The target was an ArnR1-like winged helix-turn-helix domain-containing protein from Archaeoglobi.

Target sequence: MEYGSIATNPNKMKLVQIIAKKEQNLENLAKKIRMPVQTAKSLLEELMEEGLIIKEGEVYKLSEKGEKAIKEIGEFKASV

Starting antibody Fv, heavy (H:) and light (L:) chains, each numbered sequentially: VH: QVQLQQSGPGLVKPSGTLSLTCAVSGASFTDGLGWSWVRQSPGRGLEWIGGIDTDLDTTYSPSLKSRVTMSVDQPKNQFSLHLTSVTAADTAVYYCARREVGLGYWGQGTLVTVSS VL: DIQLTQSPSSLSVSVGDRVTITCRASQAISNRFAWYQQKPGKAPKLLLYAVSNLYSGVPSRFSGSGSGTDFTLTISSLQPEDFATYYCQHYSSLIFFGGGTKVEIK

Predicted complex (target, then binder):
């Protein structure tokens, strides 16, 4: 809801959730979401621009905003 | 509203297999990030045993890895722990837990005693 | 393996006191760090996640800080219901718990 891009983009939502389970590199993320590497990279760059994830070295991690977003998404699903 | 209900025997013979099941209501398997088993004893405190995520990837504590397996029955919304070759050192209260960010939802706990 | 060492192991305090509990990791760890409260006969309850974020329903008198190897839980004004044992946790691909800190009301 307040994290609008992931609320309306299932692939972005899935990427954020996969990163929340385990911080990992581009190749692993692309495999998990079953996308070509360049497509996954583009989505990850959009998520970084939105401030939901960060990259440290080769590894993608949730930002503080991303950690709150995952918590709020979990609360929304549990309340439905 | 999310509830974790544990079941399984509370007494296990030495060298036997400890088996516990955690049934989840109020949420589906895919709504969180995964499931864990944690145990607690006076001598060891809280000890994470292992977990299985919503992609069915398992990770086990290195100290227990050779004796532990976990499984998920998604249609029943249940997950299970099996610990083999138990000794008195495995006597503890066992908890299942659901990961949301940390372990936000916990079962009621099951005291498992390993005794002849 | 990562070891989490909590201090103190126990403390006696009065209602209204500011309580500080520390947790030290044996090596630098990420901000995937949590605190739990446990009362006798009950499962632990999640208080804080990602170092400083309050979990749902947790009173604002609880706060967390730290990075690297040193992490702190603070209770700004202890209430009678805060008598409990507190555990720190690192929740990366493996999960490690601290040994606990028992907070007793004097």
């Amino acid at each position: 809801m307040e994290y609008g891009s992931i609320a309306t983009n299932p692939n972005k939502m899935k990427l954020v959730q996969i990163i929340a389970k385990k911080e990992q590199n581009l190749e692993n993320l692309a495999k998990k979401i079953r996308m070509p590497v360049q497509t996954a990279k583009s989505l990850l760059e959009e998520l970084m621009e939105e401030g939901l994830i960060i990259k440290e070295g080769e590894v993608y991690k949730l930002s503080e905003k991303g950690e709150k977003a995952i918590k709020e998404i979990g609360e929304f699903k549990a309340s439905v | 509203q999310v509830q974790l209900q544990q079941s399984g025997p509370g007494l296990v013979k030495p060298s036997g297999t400890l088996s516990l099941t955690c049934a989840v209501s109020g949420a589906s398997f895919t709504d969180g990030l995964g499931w864990s088993w944690v145990r607690q004893s006076p001598g060891r405190g809280l000890e994470w045993i292992g977990g299985i995520d919503t992609d069915l990837d398992t990770t086990y504590s290195p100290s227990l890895k050779s004796r532990v397996t976990m499984s998920v029955d998604q249609p029943k919304n249940q997950f299970s722990l099996h610990l083999t070759s138990v000794t008195a050192a495995d006597t503890a209260v066992y908890y299942c837990a659901r990961r949301e960010v940390g372990l936000g939802y916990w079962g009621q706990g099951t005291l498992v005693t390993v005794s002849s | 393996d990562i070891q989490l060492t909590q201090s103190p192991s126990s403390l006696s305090v009065s209602v209204g006191d500011r309580v500080t509990i520390t947790c030290r990791a044996s090596q630098a760890i990420s901000n995937r760090f949590a605190w739990y409260q446990q009362k006798p006969g009950k499962a632990p309850k999640l208080l804080l996640y990602a170092v400083s974020n309050l979990y749902s329903g947790v009173p604002s008198r609880f706060s967390g800080s730290g990075s690297g190897t040193d992490f702190t839980l603070t209770i700004s004004s202890l209430q009678p219901e805060d008598f409990a044992t507190y555990y720190c946790q690192h929740y990366s691909s493996l999960i490690f718990f601290g040994g606990g800190t028992k907070v007793e009301i004097k």

Every structure described here, and every gain or loss in binding, was a computational estimate rather than a measurement.

Looking at H:L33I, in CDR-H1, the predicted binding verdict was favorable. The leucine had rested against the target's Ala20 and Lys21; isoleucine kept both and also reached Gln17 and Ile70. Branching closer to the backbone probably fitted this nonpolar patch better. The mutant became the parent sequence, the one on which further changes were made.

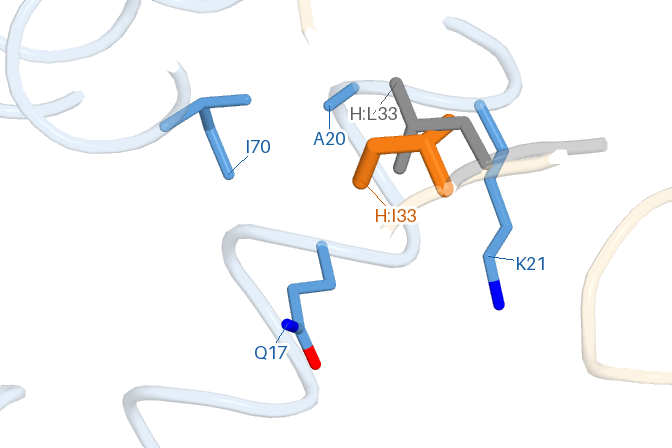
H:L33I beside target Gln17, Ala20, Lys21 and Ile70, with the old side chain gray, the new one orange and the target's residues blue. Only one of the repeated predictions is pictured each time, with dashes for its possible hydrogen bonds; only those that persist from model to model count as bonds in the text.

Set against that parent, L:Y91P in CDR-L3 came out far worse in the prediction. The tyrosine had only grazed the target's Glu67, yet with proline no reliable pose emerged. So faint a contact hardly explained the loss, though proline may have distorted the loop.

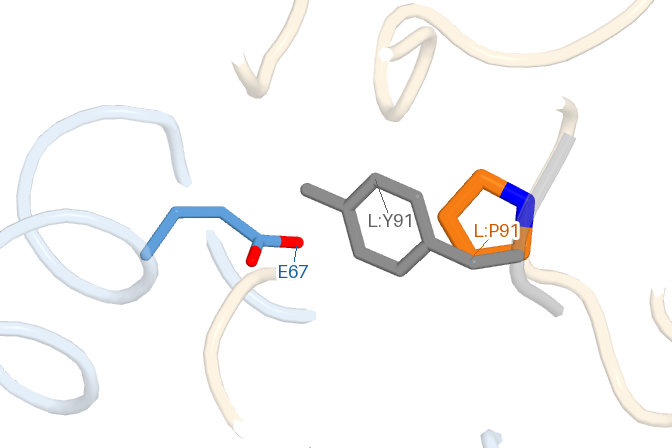
L:Y91P near target Glu67, with the mutant laid onto the earlier design's pose.

Together, L:R32H and L:Y49E were predicted to weaken binding greatly. L:Arg32, in CDR-L1, had hydrogen-bonded to the backbone of target Ala20 and formed a salt bridge with Glu67, while framework L:Tyr49 lay against Glu67 and Lys71. The mutant could not be placed with confidence. Histidine's shorter reach and a new acid beside Glu67 were both plausible causes.

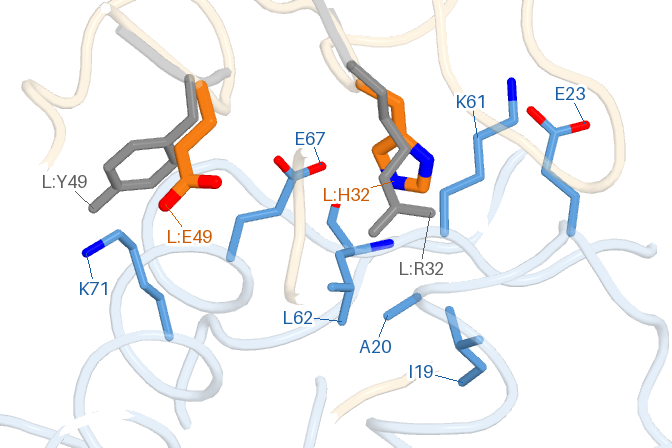
L:R32H and L:Y49E, with target residues including Ala20, Glu67 and Lys71.

For H:D57T, in CDR-H2, the computed verdict was strongly unfavorable. The aspartate had paired with the target's Lys32, and with threonine the model found no dependable way to dock. A neutral side chain cannot form that salt bridge, which suggested that the charge mattered.

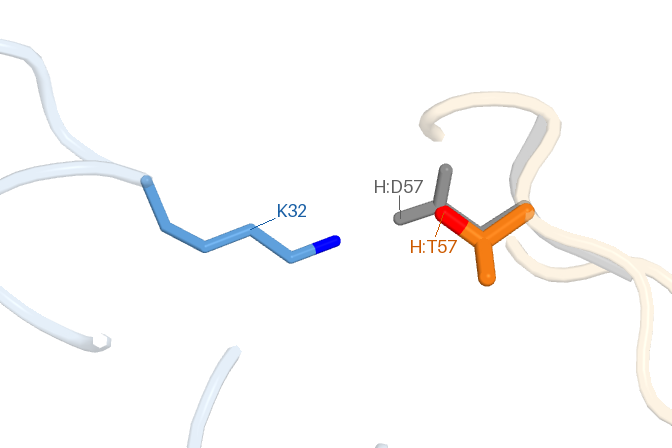
H:D57T near target Lys32, superimposed on the earlier design's pose.

Compared with the parent sequence, H:R99Y in CDR-H3 was also predicted to be far worse. The arginine had hydrogen-bonded to the backbone of target Ala20, and with tyrosine the pose became uncertain. A rigid ring presumably could not reach the backbone as the long, flexible arginine had.

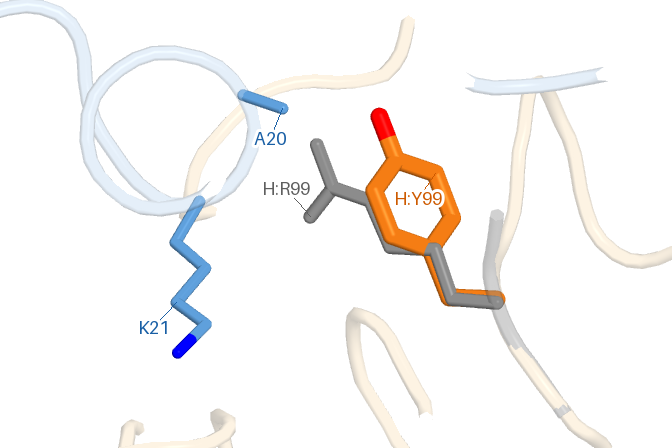
H:R99Y near target Ala20 and Lys21, overlaid on the earlier design's pose.

The pair L:Y49F and L:Y55V strengthened predicted binding. At framework position 49, phenylalanine kept the tyrosine's packing on target Glu67 and Lys71 and added Lys68. In CDR-L2, valine touched Lys71 just as tyrosine had. The hydrocarbon stems of these target side chains apparently made a good surface for nonpolar groups.

Elsewhere, H:Val2 gained a backbone hydrogen bond with target Ala78, and H:Asp31 and H:Asp53 gained salt bridges to Lys77 and Lys32. Meanwhile H:Asp55 lost its bridge to Lys21, and L:Ser56 its hydrogen bonds to Lys71 and Glu75. Neither change could be credited alone, and both went into the parent sequence.

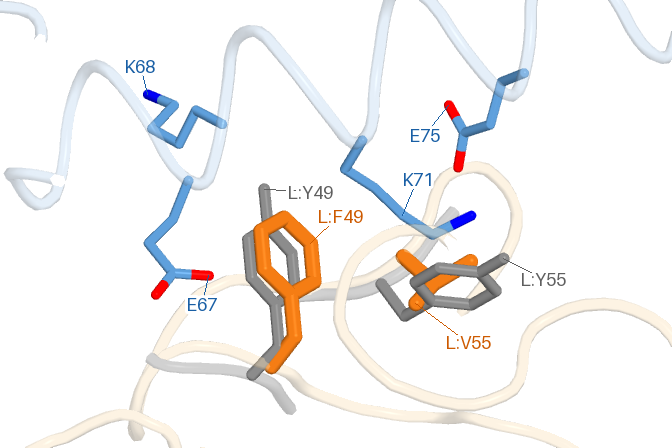
L:Y49F and L:Y55V with target Glu67, Lys68, Lys71 and Glu75.

With L:Y91S, the predicted verdict was heavily unfavorable. In this parent, L:Tyr91 both packed against the target's Glu67 and hydrogen-bonded to it. The serine mutant had no trustworthy pose, perhaps because its hydroxyl sat too close to the backbone to span the gap.

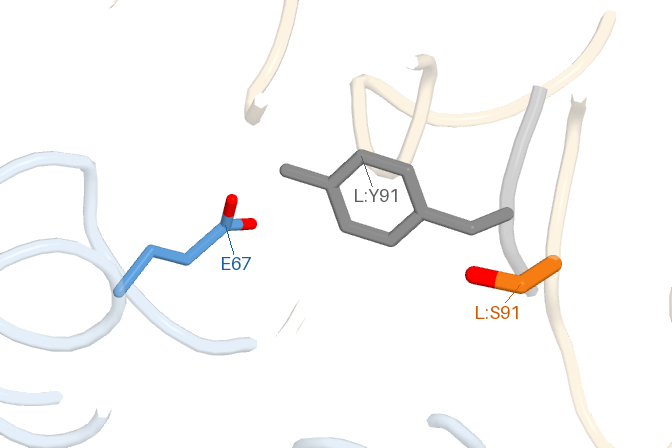
L:Y91S beside target Glu67.

Relative to the parent, H:I33R with H:V101A fared far worse in the calculation. H:Ile33 had been touching target Gln17 and Ala20, and H:Val101, in CDR-H3, had nestled against Glu67, Ile70 and Lys71. No convincing complex was found. Putting a positive charge near the target's lysines could have hurt, as could shrinking a well-packed valine.

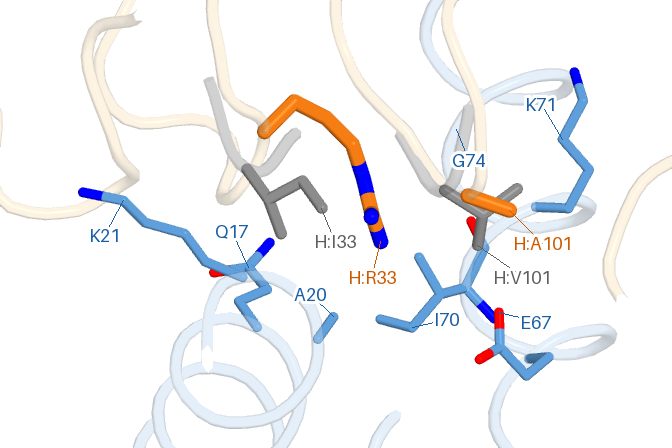
H:I33R and H:V101A on the earlier design's pose, with target residues including Gln17, Ala20, Glu67, Ile70 and Lys71.

H:D57K was expected to weaken binding sharply. It replaced the acidic partner of target Lys32 with a like charge, and the pose was again unresolved. Taken with the threonine mutant, this pointed to a need for negative charge at that position.

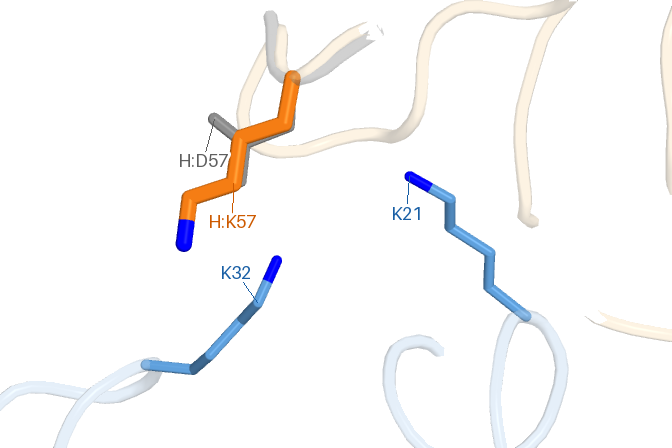
H:D57K near target Lys21 and Lys32, laid onto the earlier design's pose.

Looking at H:R98S with H:E100D, both in CDR-H3, the modelled verdict was very unfavorable. The arginine had hydrogen-bonded to the backbone of target Gly74, while the glutamate lay against Gly74 and formed a salt bridge with Lys71. The mutant did not dock convincingly. Both replacements were shorter, so either might have fallen short of the target helix.

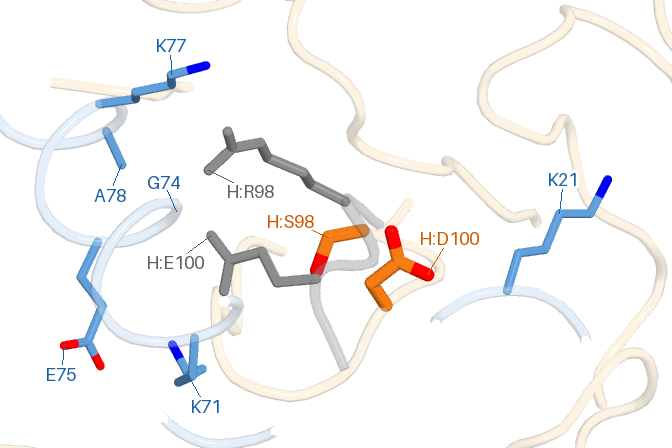
H:R98S and H:E100D on the earlier design's pose, with target residues including Lys71 and Gly74.

Next to the parent sequence, L:Y91F was computed to be far worse. Tyrosine's hydrogen bond and packing with target Glu67 gave way to no lasting contact. H:Asp55 also swapped target Lys14 for Lys21, and H:Ile33 lost Gln17. Only a hydroxyl had been removed, so with the serine and proline results, this suggested that the site needed a hydroxyl held out on a ring.

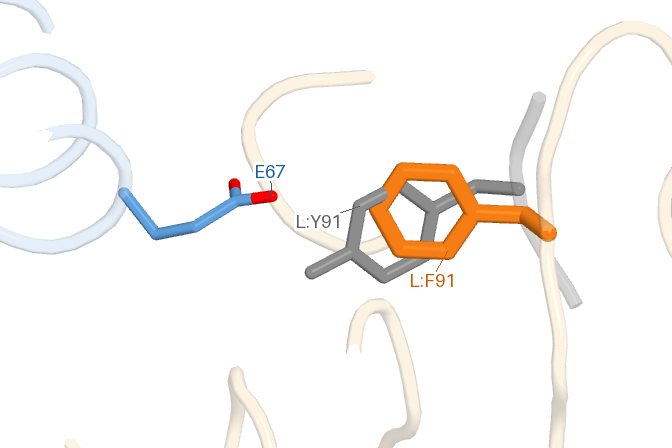
L:Y91F beside target Glu67.

H:R98Y weakened predicted binding. The arginine's hydrogen bond to the backbone of target Gly74 disappeared, and tyrosine made no consistent contact in its place. H:Val2 lost its backbone bond to Ala78, and H:Asp55 took over the Lys32 bridge from H:Asp53. The arginine may have helped hold this edge of the interface in position.

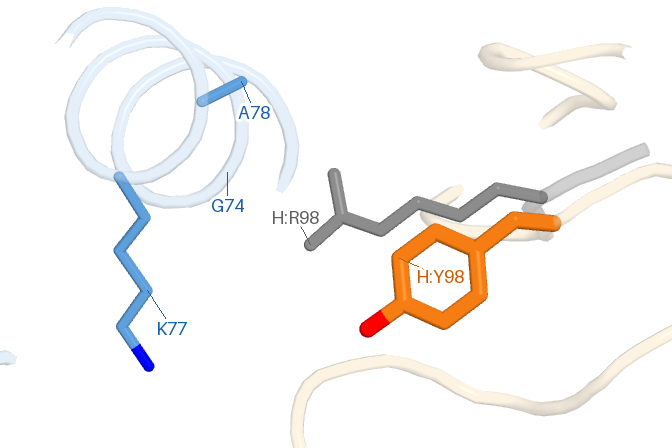
H:R98Y with target Gly74, Lys77 and Ala78.

For H:T59D, in CDR-H2, the predicted verdict was favorable. Threonine had only brushed the target's Lys21, whereas aspartate formed a salt bridge with it. Another acid facing this cluster of lysines seemed to outweigh the loss of packing between H:Ile33 and target Gln17. This mutant became the parent sequence.

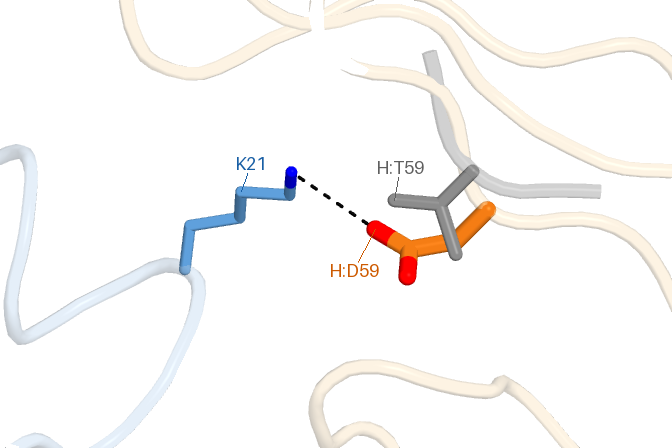
H:T59D beside target Lys21.

Against that parent, L:R32G came out far worse in the prediction. Arginine had packed on target Ala20, hydrogen-bonded to its backbone and paired with Glu67; glycine kept only a marginal contact with Glu67. The likely cost was losing one side chain that gripped two target helices.

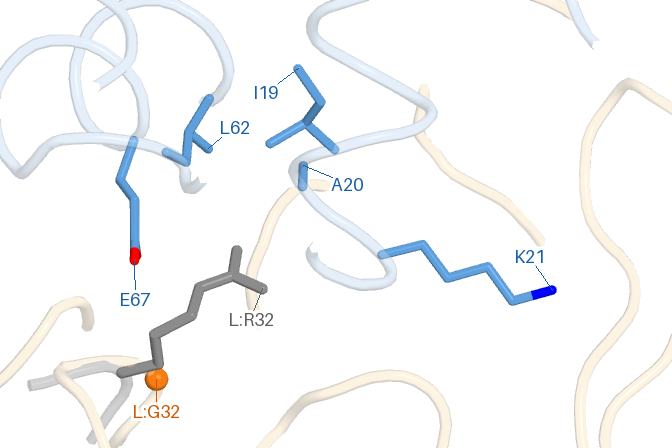
L:R32G with target Ile19, Ala20, Lys21, Leu62 and Glu67.

H:D53W with L:Y91Q was predicted to weaken binding substantially. In CDR-H2, tryptophan still packed on target Lys21 but gave up the aspartate's salt bridge. Glutamine kept no stable hold on Glu67, where tyrosine had packed and hydrogen-bonded. H:Asp55 and H:Asp57 picked up Lys21, H:Ile33 traded Lys21 for Ile70, and H:Thr54 and H:Asp55 let go of Lys14. Since other replacements of L:Tyr91 had been costly on their own, the tryptophan's share remained unclear.

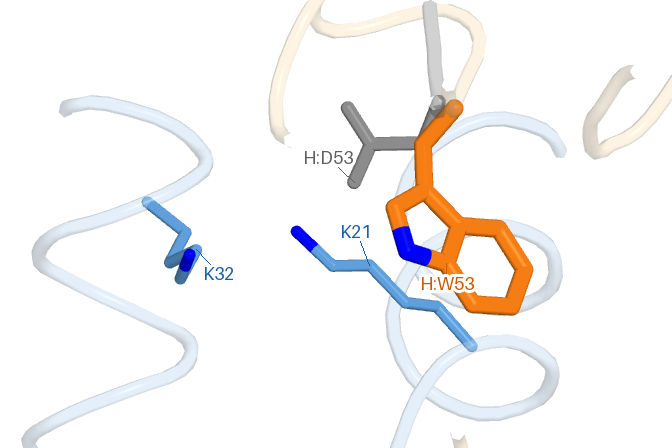
H:D53W with target Lys21 and Lys32.

Looking at H:V101A with L:R32S, the computed verdict was strongly unfavorable. Valine had packed on target Glu67, Ile70 and Lys71, and arginine had linked Ala20 with Glu67; both smaller replacements merely skimmed Glu67. H:Ile33 gained packing on Ile70 and L:Asn53 on Glu64, but H:Thr54 lost its bond to Lys14 and H:Glu100 its contact with Gly74. Losing the arginine might have been enough, given the glycine result, so the alanine's own effect was unknown.

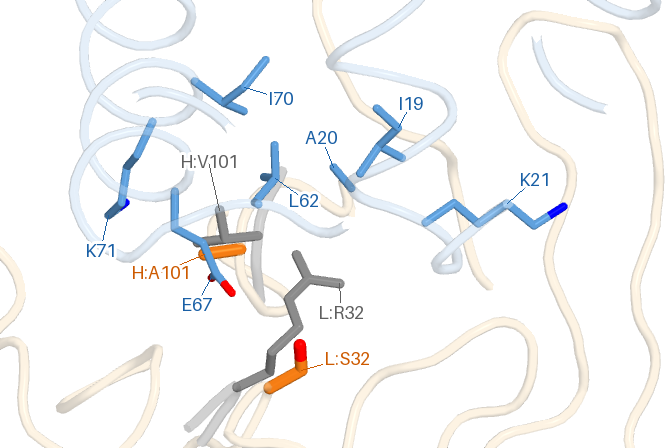
H:V101A and L:R32S, with target residues including Ala20, Glu67, Ile70 and Lys71.

The best design overall carried H:L33I, H:T59D, L:Y49F and L:Y55V. It was predicted to bind far better than the starting antibody, with a confidently modelled interface.

Final sequence: VH: QVQLQQSGPGLVKPSGTLSLTCAVSGASFTDGIGWSWVRQSPGRGLEWIGGIDTDLDTDYSPSLKSRVTMSVDQPKNQFSLHLTSVTAADTAVYYCARREVGLGYWGQGTLVTVSS VL: DIQLTQSPSSLSVSVGDRVTITCRASQAISNRFAWYQQKPGKAPKLLLFAVSNLVSGVPSRFSGSGSGTDFTLTISSLQPEDFATYYCQHYSSLIFFGGGTKVEIK

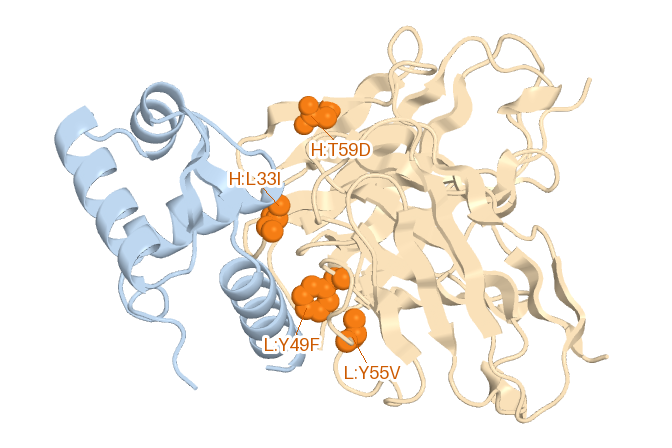
The whole final complex, with the target pale blue, the binder pale orange and side chains that differ from the start as orange spheres.

So what did this target want from a binder? The predictions favored, first, acids facing its lysines: H:Asp53 and H:Asp59 at Lys21, H:Asp55 at Lys14 and Lys32, H:Asp57 at Lys32, and H:Glu100 at Lys71. Second, they favored nonpolar packing on its helices, with H:Ile33 on Ala20 and Lys21, and H:Val101, L:Phe49 and L:Val55 along the stretch from Glu67 to Lys71. Third, they favored long hydrogen-bond donors at the target's Glu67, namely L:Tyr91 and L:Arg32, the latter also reaching the backbone of Ala20.

The predictions argued against neutralizing or reversing the charge of H:Asp57, shortening L:Arg32, or replacing L:Tyr91, even with phenylalanine. They also disfavored tyrosine in place of H:Arg98 or H:Arg99, although neither arginine was among the final modelled contacts. Arginine at H:33, alanine at H:101, tryptophan at H:53 and glutamate at L:49 appeared only alongside other changes, so the case against them was less certain.